# Designing a minibinder for a Planctomycetaceae leucine-rich repeat protein

The target is Leucine Rich repeats (2 copies), from Planctomycetaceae.

Target sequence: MNSLQPFIMLCLLFSASMGCKQQSGNSAEAESIAKIISLGGSVEHEGKDPLRPVVRIYLHRTSVSDPDLAVIRNFPRIQNLFLGHTKISDAGLTHLEQATTLITLSLNGTAITDQGLIHLSGLKLLKTLNVQETQVTQDGIAALRSSLKDTVIAR

Starting binder: GREEAIRQVEELVKLIESAIKNGSGYNEVEDAFAEIILNQSNPEKVRALARKHFLRFHLILMKGEGIKEKLKELLKDLQKEAKKVL

In silico complex, binder last:
């Protein structure tokens, strides 16, 4: 009579273990999403399904600061990050060094320079980089291109 | 709300038309897209429309080939889809 009870206990233990990981991951991601929203930003989940990972973050024209970008580490599936017309500087780009899933990065109208581009050299999946209206020069782009040969860079 | 969304989409359309004509002003278009996307009072269908075409707009500019013709097609699709959600 209780062959279901071990199955129920296993499901509860599995759910609690998965829930703890997902709750721990969901808690960090949820706090990071809340931070993005508190800055006036927006997120988009894969397939527009809130149970799926965040893949796009919109922070264009917000007050996001260099330390605030530390939250990007909590988005392991991020593909597109829009930071145009923010106060982000070279120091903020240190927080993007491990965002190796990025495909699109917009930094137009920010305070970045050629020195900051060094932090982007590991972003091997990056297809597009917008650095218009920054202090980035052709020399900085050429240096970055030795690491990111196929990236389209708008200056 | 809906009235604000209508105004923002109309401004976006004007800026895209100007960018096509002048071959410039792309940052203003990007800003107009972002304002629609970031405005939480806009209907979700409108924000989703803006996100779709914002990514498309970005890729058109970054590839650099046939920008005016591709922006004309984007504008046509955007206006058609906007009528459905506004």
């Amino acid at each position: 009579m209780n062959s279901l009870q071990p199955f129920i206990m296993l499901c509860l233990l599995f759910s609690a273990s998965m829930g703890c990981k997902q709750q721990s991951g969901n808690s960090a991601e949820a706090e990071s999403i809340a931070k993005i929203i508190s800055l006036g930003g927006s997120v988009e989940h894969e397939g527009k399904d809130p149970l799926r990972p965040v893949v796009r973050i919109y922070l264009h024209r917000t007050s996001v600061s260099d330390p605030d970008l530390a939250v990007i580490r909590n988005f392991p599936r991020i593909q597109n990050l829009f930071l145009g017309h923010t106060k982000i500087s070279d120091a903020g780009l240190t927080h993007l060094e491990q965002a190796t899933t990025l495909i699109t990065l917009s930094l137009n109208g920010t305070a970045i320079t050629d020195q900051g581009l060094i932090h982007l050299s590991g972003l091997k999946l990056l297809k597009t980089l917008n650095v218009q209206e920054t202090q980035v020069t052709q020399d900085g782009i050429a240096a970055l291109r030795s690491s990111l040969k196929d990236t389209v860079i708008a200056r | 709300g809906r009235e604000e969304a209508i105004r923002q989409v109309e401004e976006l359309v004007k800026l895209i038309e100007s960018a096509i004509k002048n071959g410039s002003g792309y940052n203003e278009v990007e800003d107009a897209f972002a304002e629609i996307i970031l405005n939480q009072s806009n209907p979700e269908k409108v924000r989703a429309l803006a996100r779709k075409h914002f990514l498309r707009f970005h890729l058109i500019l970054m590839k650099g080939e046939g920008i005016k013709e591709k922006l004309k097609e984007l504008l046509k699709d955007l206006q058609k889809e906007a009528k459905k959600v506004l």

All structures and binding effects here are computed predictions, not measurements.

## 1. L55A

Binder L55, in helix 3, only grazes target N80. I'm curious: is L55A predicted to hold the target more firmly than the baseline, our starting design?

No, less firmly. The model cannot place this mutant reliably, and so light a contact does not explain the loss.

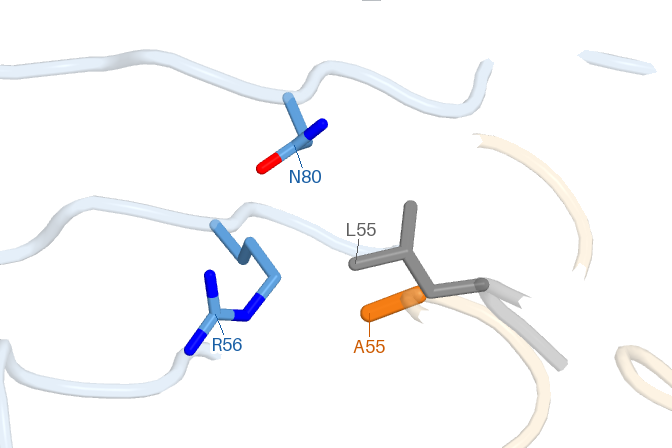
L55A near target R56 and N80, with the old side chain gray, the new one orange and target residues blue. Only one of the repeated predictions is pictured each time, with dashes for its possible hydrogen bonds; only those that persist from model to model count as bonds in the text.

## 2. F54W

Binder F54, in helix 3, rests against target Y58 and F82. Does F54W improve predicted binding?

No, it makes it worse, and the pose becomes uncertain. Tryptophan is still aromatic, but may be too bulky here.

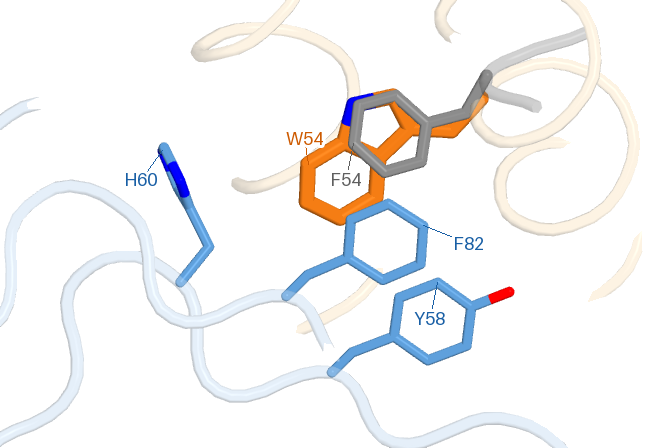
F54W beside target Y58, H60 and F82.

## 3. D31S and F54M

Binder D31, in helix 2, hydrogen-bonds to target H60 and forms a salt bridge with target R61, while F54 meets the target's aromatic pair. Does D31S with F54M show enhanced predicted affinity?

No, it is greatly diminished, with no dependable pose. Losing the charge, the ring or both could be responsible.

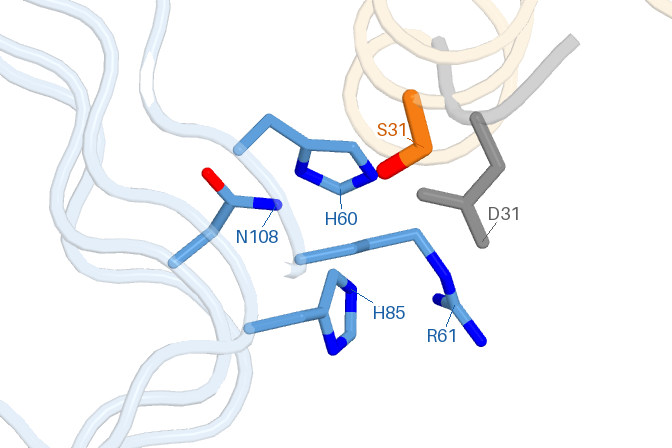
D31S among target H60, R61, H85 and N108.

## 4. F54E

I only have budget for mutants predicted to improve binding. Does F54E, which replaces the ring touching target Y58 and F82 with an acid, qualify?

It doesn't; predicted binding drops sharply and the placement is unreliable. Burying a charge against aromatic rings is probably costly.

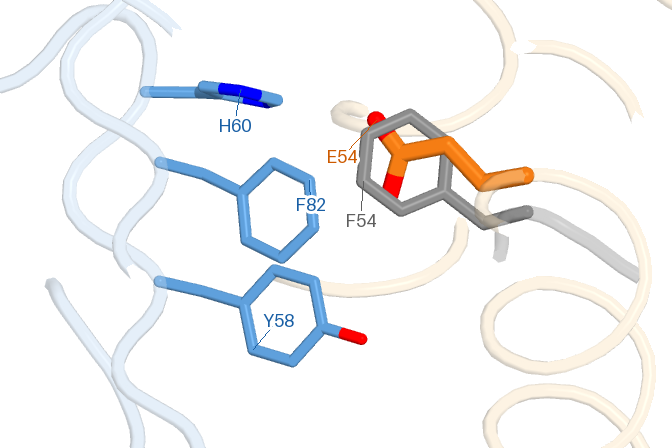
F54E with target Y58, H60 and F82.

## 5. E30Y

Binder E30, in helix 2, hydrogen-bonds to target N108. I'd appreciate your insight: should we expect E30Y to grip more firmly than the baseline?

No, about as firmly. The tyrosine merely brushes target H60 and N130, while binder R47 and R51 gain hydrogen bonds to target S42. The N108 bond seems dispensable or offset, and E30 stays.

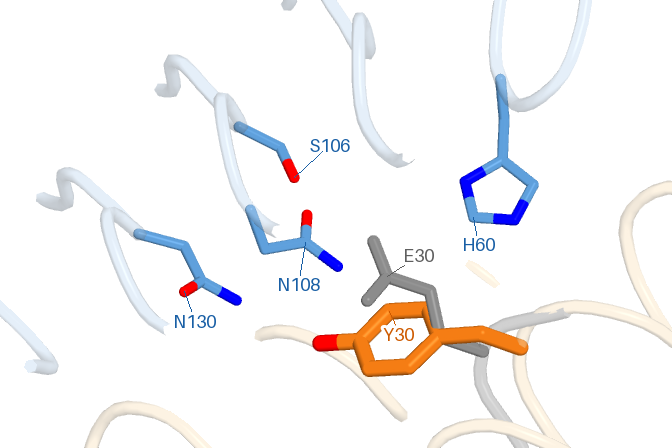
E30Y near target H60, S106, N108 and N130.

## 6. R51E

Binder R51, in helix 3, lies against target Y58 and forms a salt bridge with target E44. Does R51E improve modelled binding?

No, it's roughly neutral, so R51 stays. The glutamate keeps the Y58 contact and sits near the like-charged E44, but pairs with target K48, which may compensate. Binder R47 also gains a hydrogen bond to target S42.

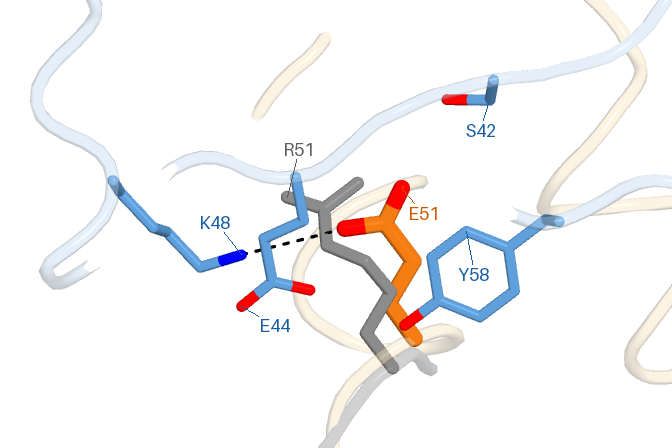
R51E among target S42, E44, K48 and Y58.

## 7. F54Q

F54Q puts a neutral amide in place of the binder ring that meets target Y58 and F82. Is predicted affinity enhanced over the baseline?

No, it is much diminished, and no trustworthy pose emerges. Glutamine carries no charge, so the missing hydrophobic ring is probably part of glutamate's problem too.

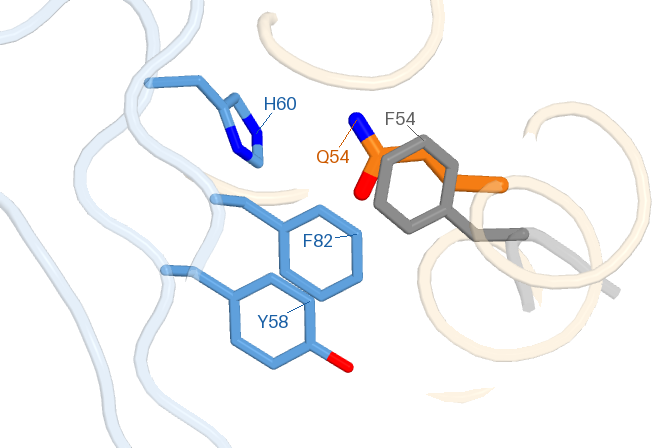
F54Q next to target Y58, H60 and F82.

## 8. E35A

Binder E35, in helix 2, forms a salt bridge with target R61. If I can only pay for predicted gains, does E35A qualify?

It doesn't; predicted binding is about flat, and E35 stays. Alanine makes no consistent target contact. The bridge may add little because binder D31 also pairs with R61.

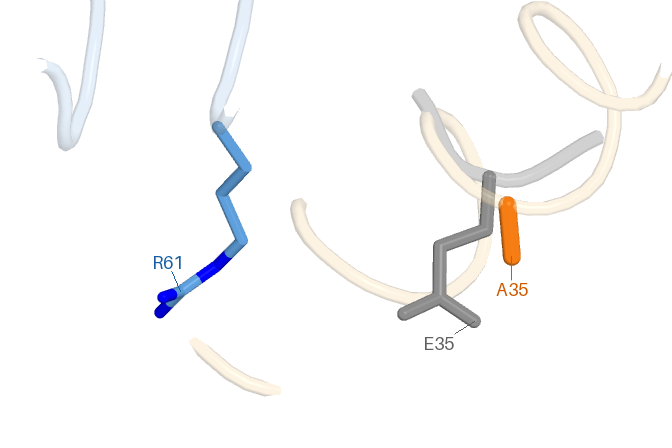
E35A and target R61.

## 9. L38F

Binder L38, in helix 2, nestles against target G41 and Y58. I wonder, does L38F leave the target bound more firmly in the model?

No, far less firmly, and the pose is uncertain. A rigid ring may not fit so close to the target's loop.

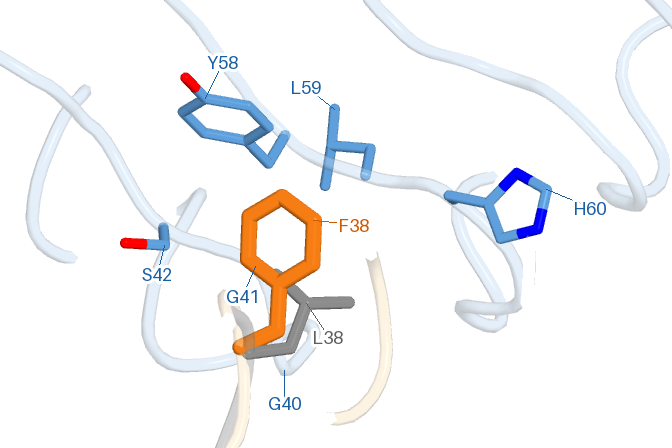
L38F laid onto the earlier design's pose, near target G41, Y58 and H60.

## 10. H58Y

Binder H58, in helix 3, touches target T104 and T128 and hydrogen-bonds to the latter. Does H58Y improve predicted binding?

Yes, greatly, and this mutant becomes the baseline. The tyrosine lies against target F82 and S106. Binder R51 gains a hydrogen bond to target S42, and binder F54 now reaches target H60. The longer ring probably extends the aromatic cluster around F82.

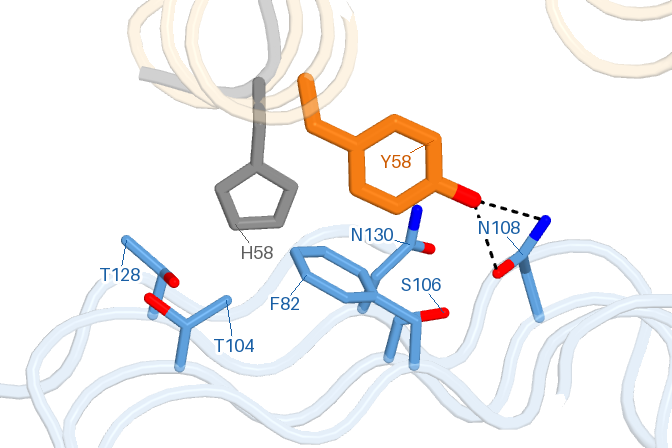
H58Y among target F82, T104, S106 and T128.

## 11. Y58W

The binder's new Y58 sits against target F82 and S106. Does Y58W show enhanced predicted affinity over this baseline?

No, it is diminished. Tryptophan keeps those contacts and adds target T104 and N130. Binder E30 gains contact and a hydrogen bond with target H60, but binder F54 loses touch with that histidine. The wider ring may shift the fit, so extra contacts need not help.

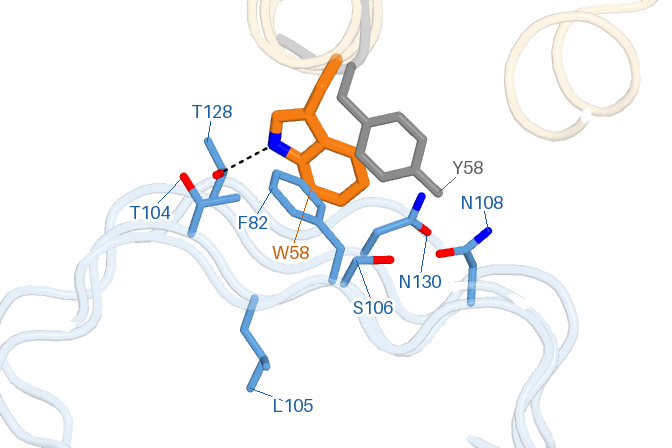
Y58W among target F82, T104, S106 and N130.

## 12. F54V

Binder F54 now contacts target Y58, H60 and F82. My budget covers only predicted improvements, so does F54V qualify?

It doesn't; predicted binding falls steeply, without a reliable pose. Valine is hydrophobic, but likely too short to span these rings.

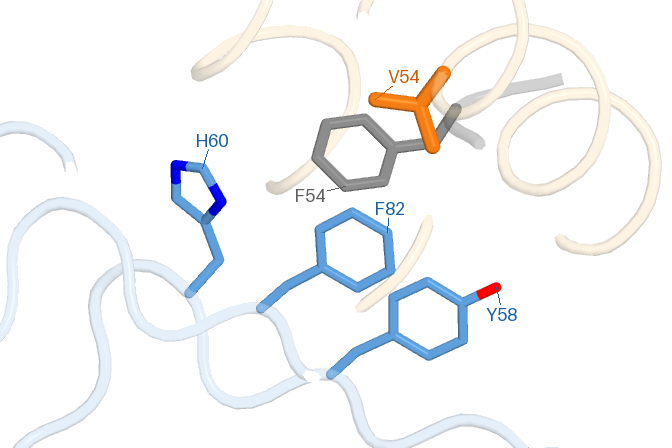
F54V facing target Y58, H60 and F82.

## 13. L38V and R47E

Binder L38 touches target G41, Y58 and H60, while binder R47, in helix 3, skims target S42. I'm curious whether L38V with R47E is expected to bind more firmly than the baseline.

No, much less firmly, and the model cannot settle on a placement. Valine's short, branched shape may fit poorly, or the charge reversal may hurt; this mutant cannot separate the two.

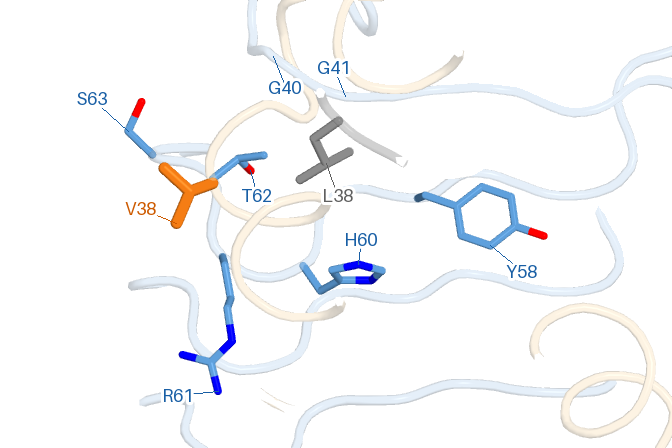
L38V laid onto the earlier design's pose, near target G41, Y58 and H60.

## 14. F54T

F54T puts a small polar side chain where the binder's ring meets target Y58, H60 and F82. Does it improve computed binding?

No, it makes it far worse, and the pose is doubtful. Every replacement at 54 fits the idea that this site needs a flat hydrophobic ring of phenylalanine's size.

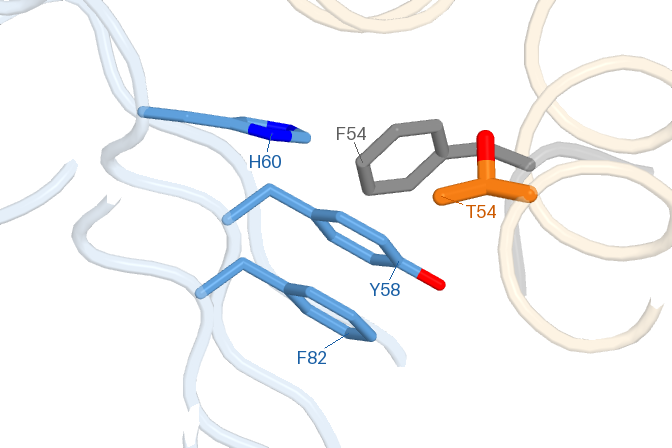
F54T alongside target Y58, H60 and F82.

## 15. L38N

Binder L38 offers only nonpolar contact to target G41, Y58 and H60. Does L38N show enhanced predicted affinity?

Yes, it is enhanced, and L38N joins the baseline. The asparagine hydrogen-bonds to the backbone of target H60. Binder E30 gains contact with H60, while binder R51 loses its salt bridge to target E44. A compact amide probably satisfies a backbone group that leucine, phenylalanine and valine cannot.

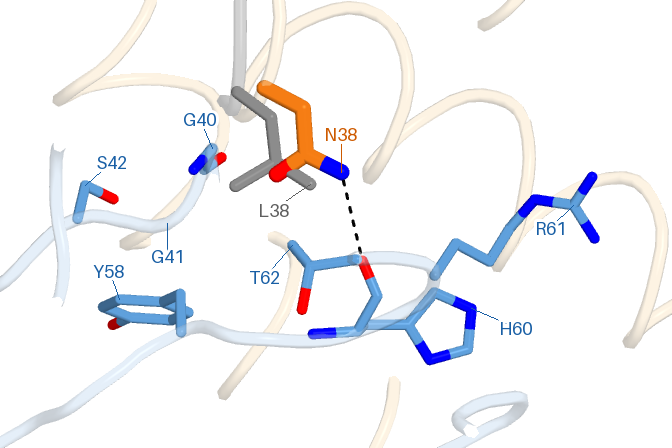
L38N near target G41, Y58, H60 and R61.

## 16. A48R and L61K

Binder A48 and L61, both in helix 3, have no consistent target contact. With funds only for predicted gains, does A48R with L61K qualify?

It qualifies; predicted binding goes up, and both mutations enter the baseline. Binder R48 leans against target K48, and binder K61 lightly contacts target N130 and Q132. Binder R51 settles against target S42 and E44, regaining its salt bridge. Longer side chains may widen the interface, but neither mutation can be credited alone.

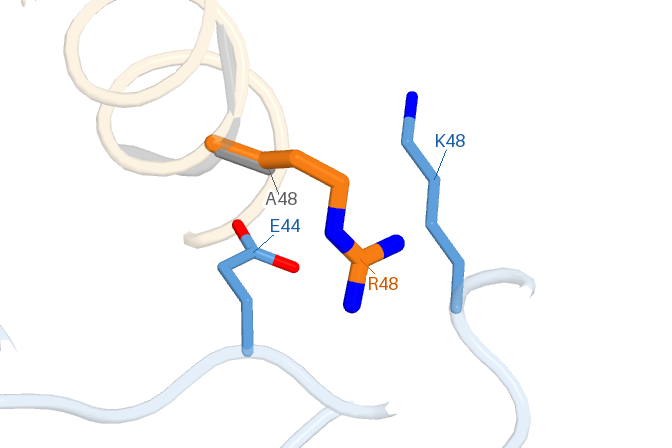
A48R beside target E44 and K48.

## 17. E30M and A34R

In helix 2, binder E30 and A34 both touch target H60, and E30 hydrogen-bonds to target N108. What do you think: is E30M with A34R predicted to hold the target more firmly?

No, far less firmly, with no credible pose. Arginine may crowd H60 or repel target R61. The earlier tolerance of E30Y casts suspicion on A34R, but neither mutation is tested alone.

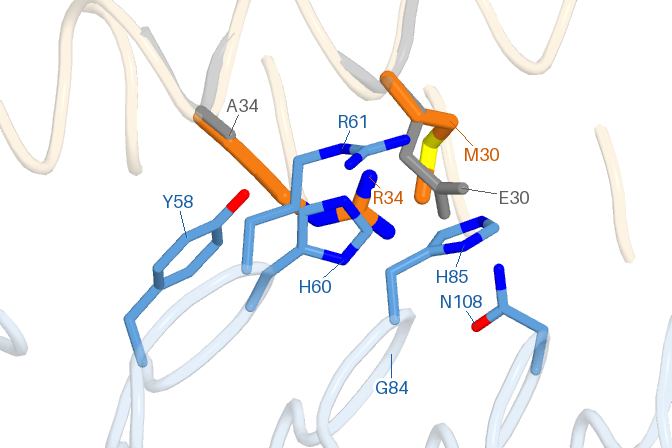
A34R and E30M laid onto the earlier design's pose, near target H60, R61 and N108.

## What the target wants

The best design is mutant 16, carrying L38N, A48R, H58Y and L61K. It is predicted to bind far better than the start, and its modelled interface is confident.

Final binder: GREEAIRQVEELVKLIESAIKNGSGYNEVEDAFAEIINNQSNPEKVRRLARKHFLRFYLIKMKGEGIKEKLKELLKDLQKEAKKVL

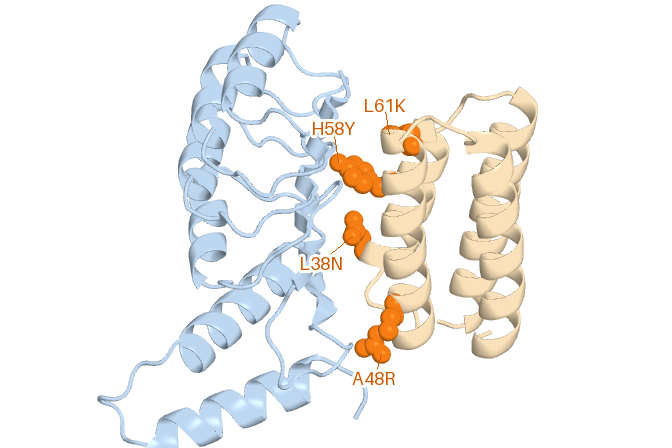
The final complex, with the target pale blue, the binder pale orange and the mutated side chains as orange spheres.

The predictions favor an aromatic core with closely matched ring sizes. Binder 54 needs phenylalanine against target Y58 and F82. Binder 58 does best as tyrosine, which in the final model spreads from target F82 to N130 and hydrogen-bonds to target T128. Binder L55, now touching F82, is worth keeping, and the untested binder M62 covers target L129, V152 and A154.

Around target H60 and R61, the predictions favor asparagine at binder 38 for its backbone hydrogen bond. They also support keeping a small A34 and an acidic D31 on the binder, though both are changed only in double mutants. At the edge, binder R48 and K61 are favored as a pair, while positions 30, 35 and 51 each tolerate the single mutation tried.

The changes to avoid, by these predictions, are replacing binder F54, shrinking L55 to alanine, enlarging 58 to tryptophan and placing a bulky ring at 38.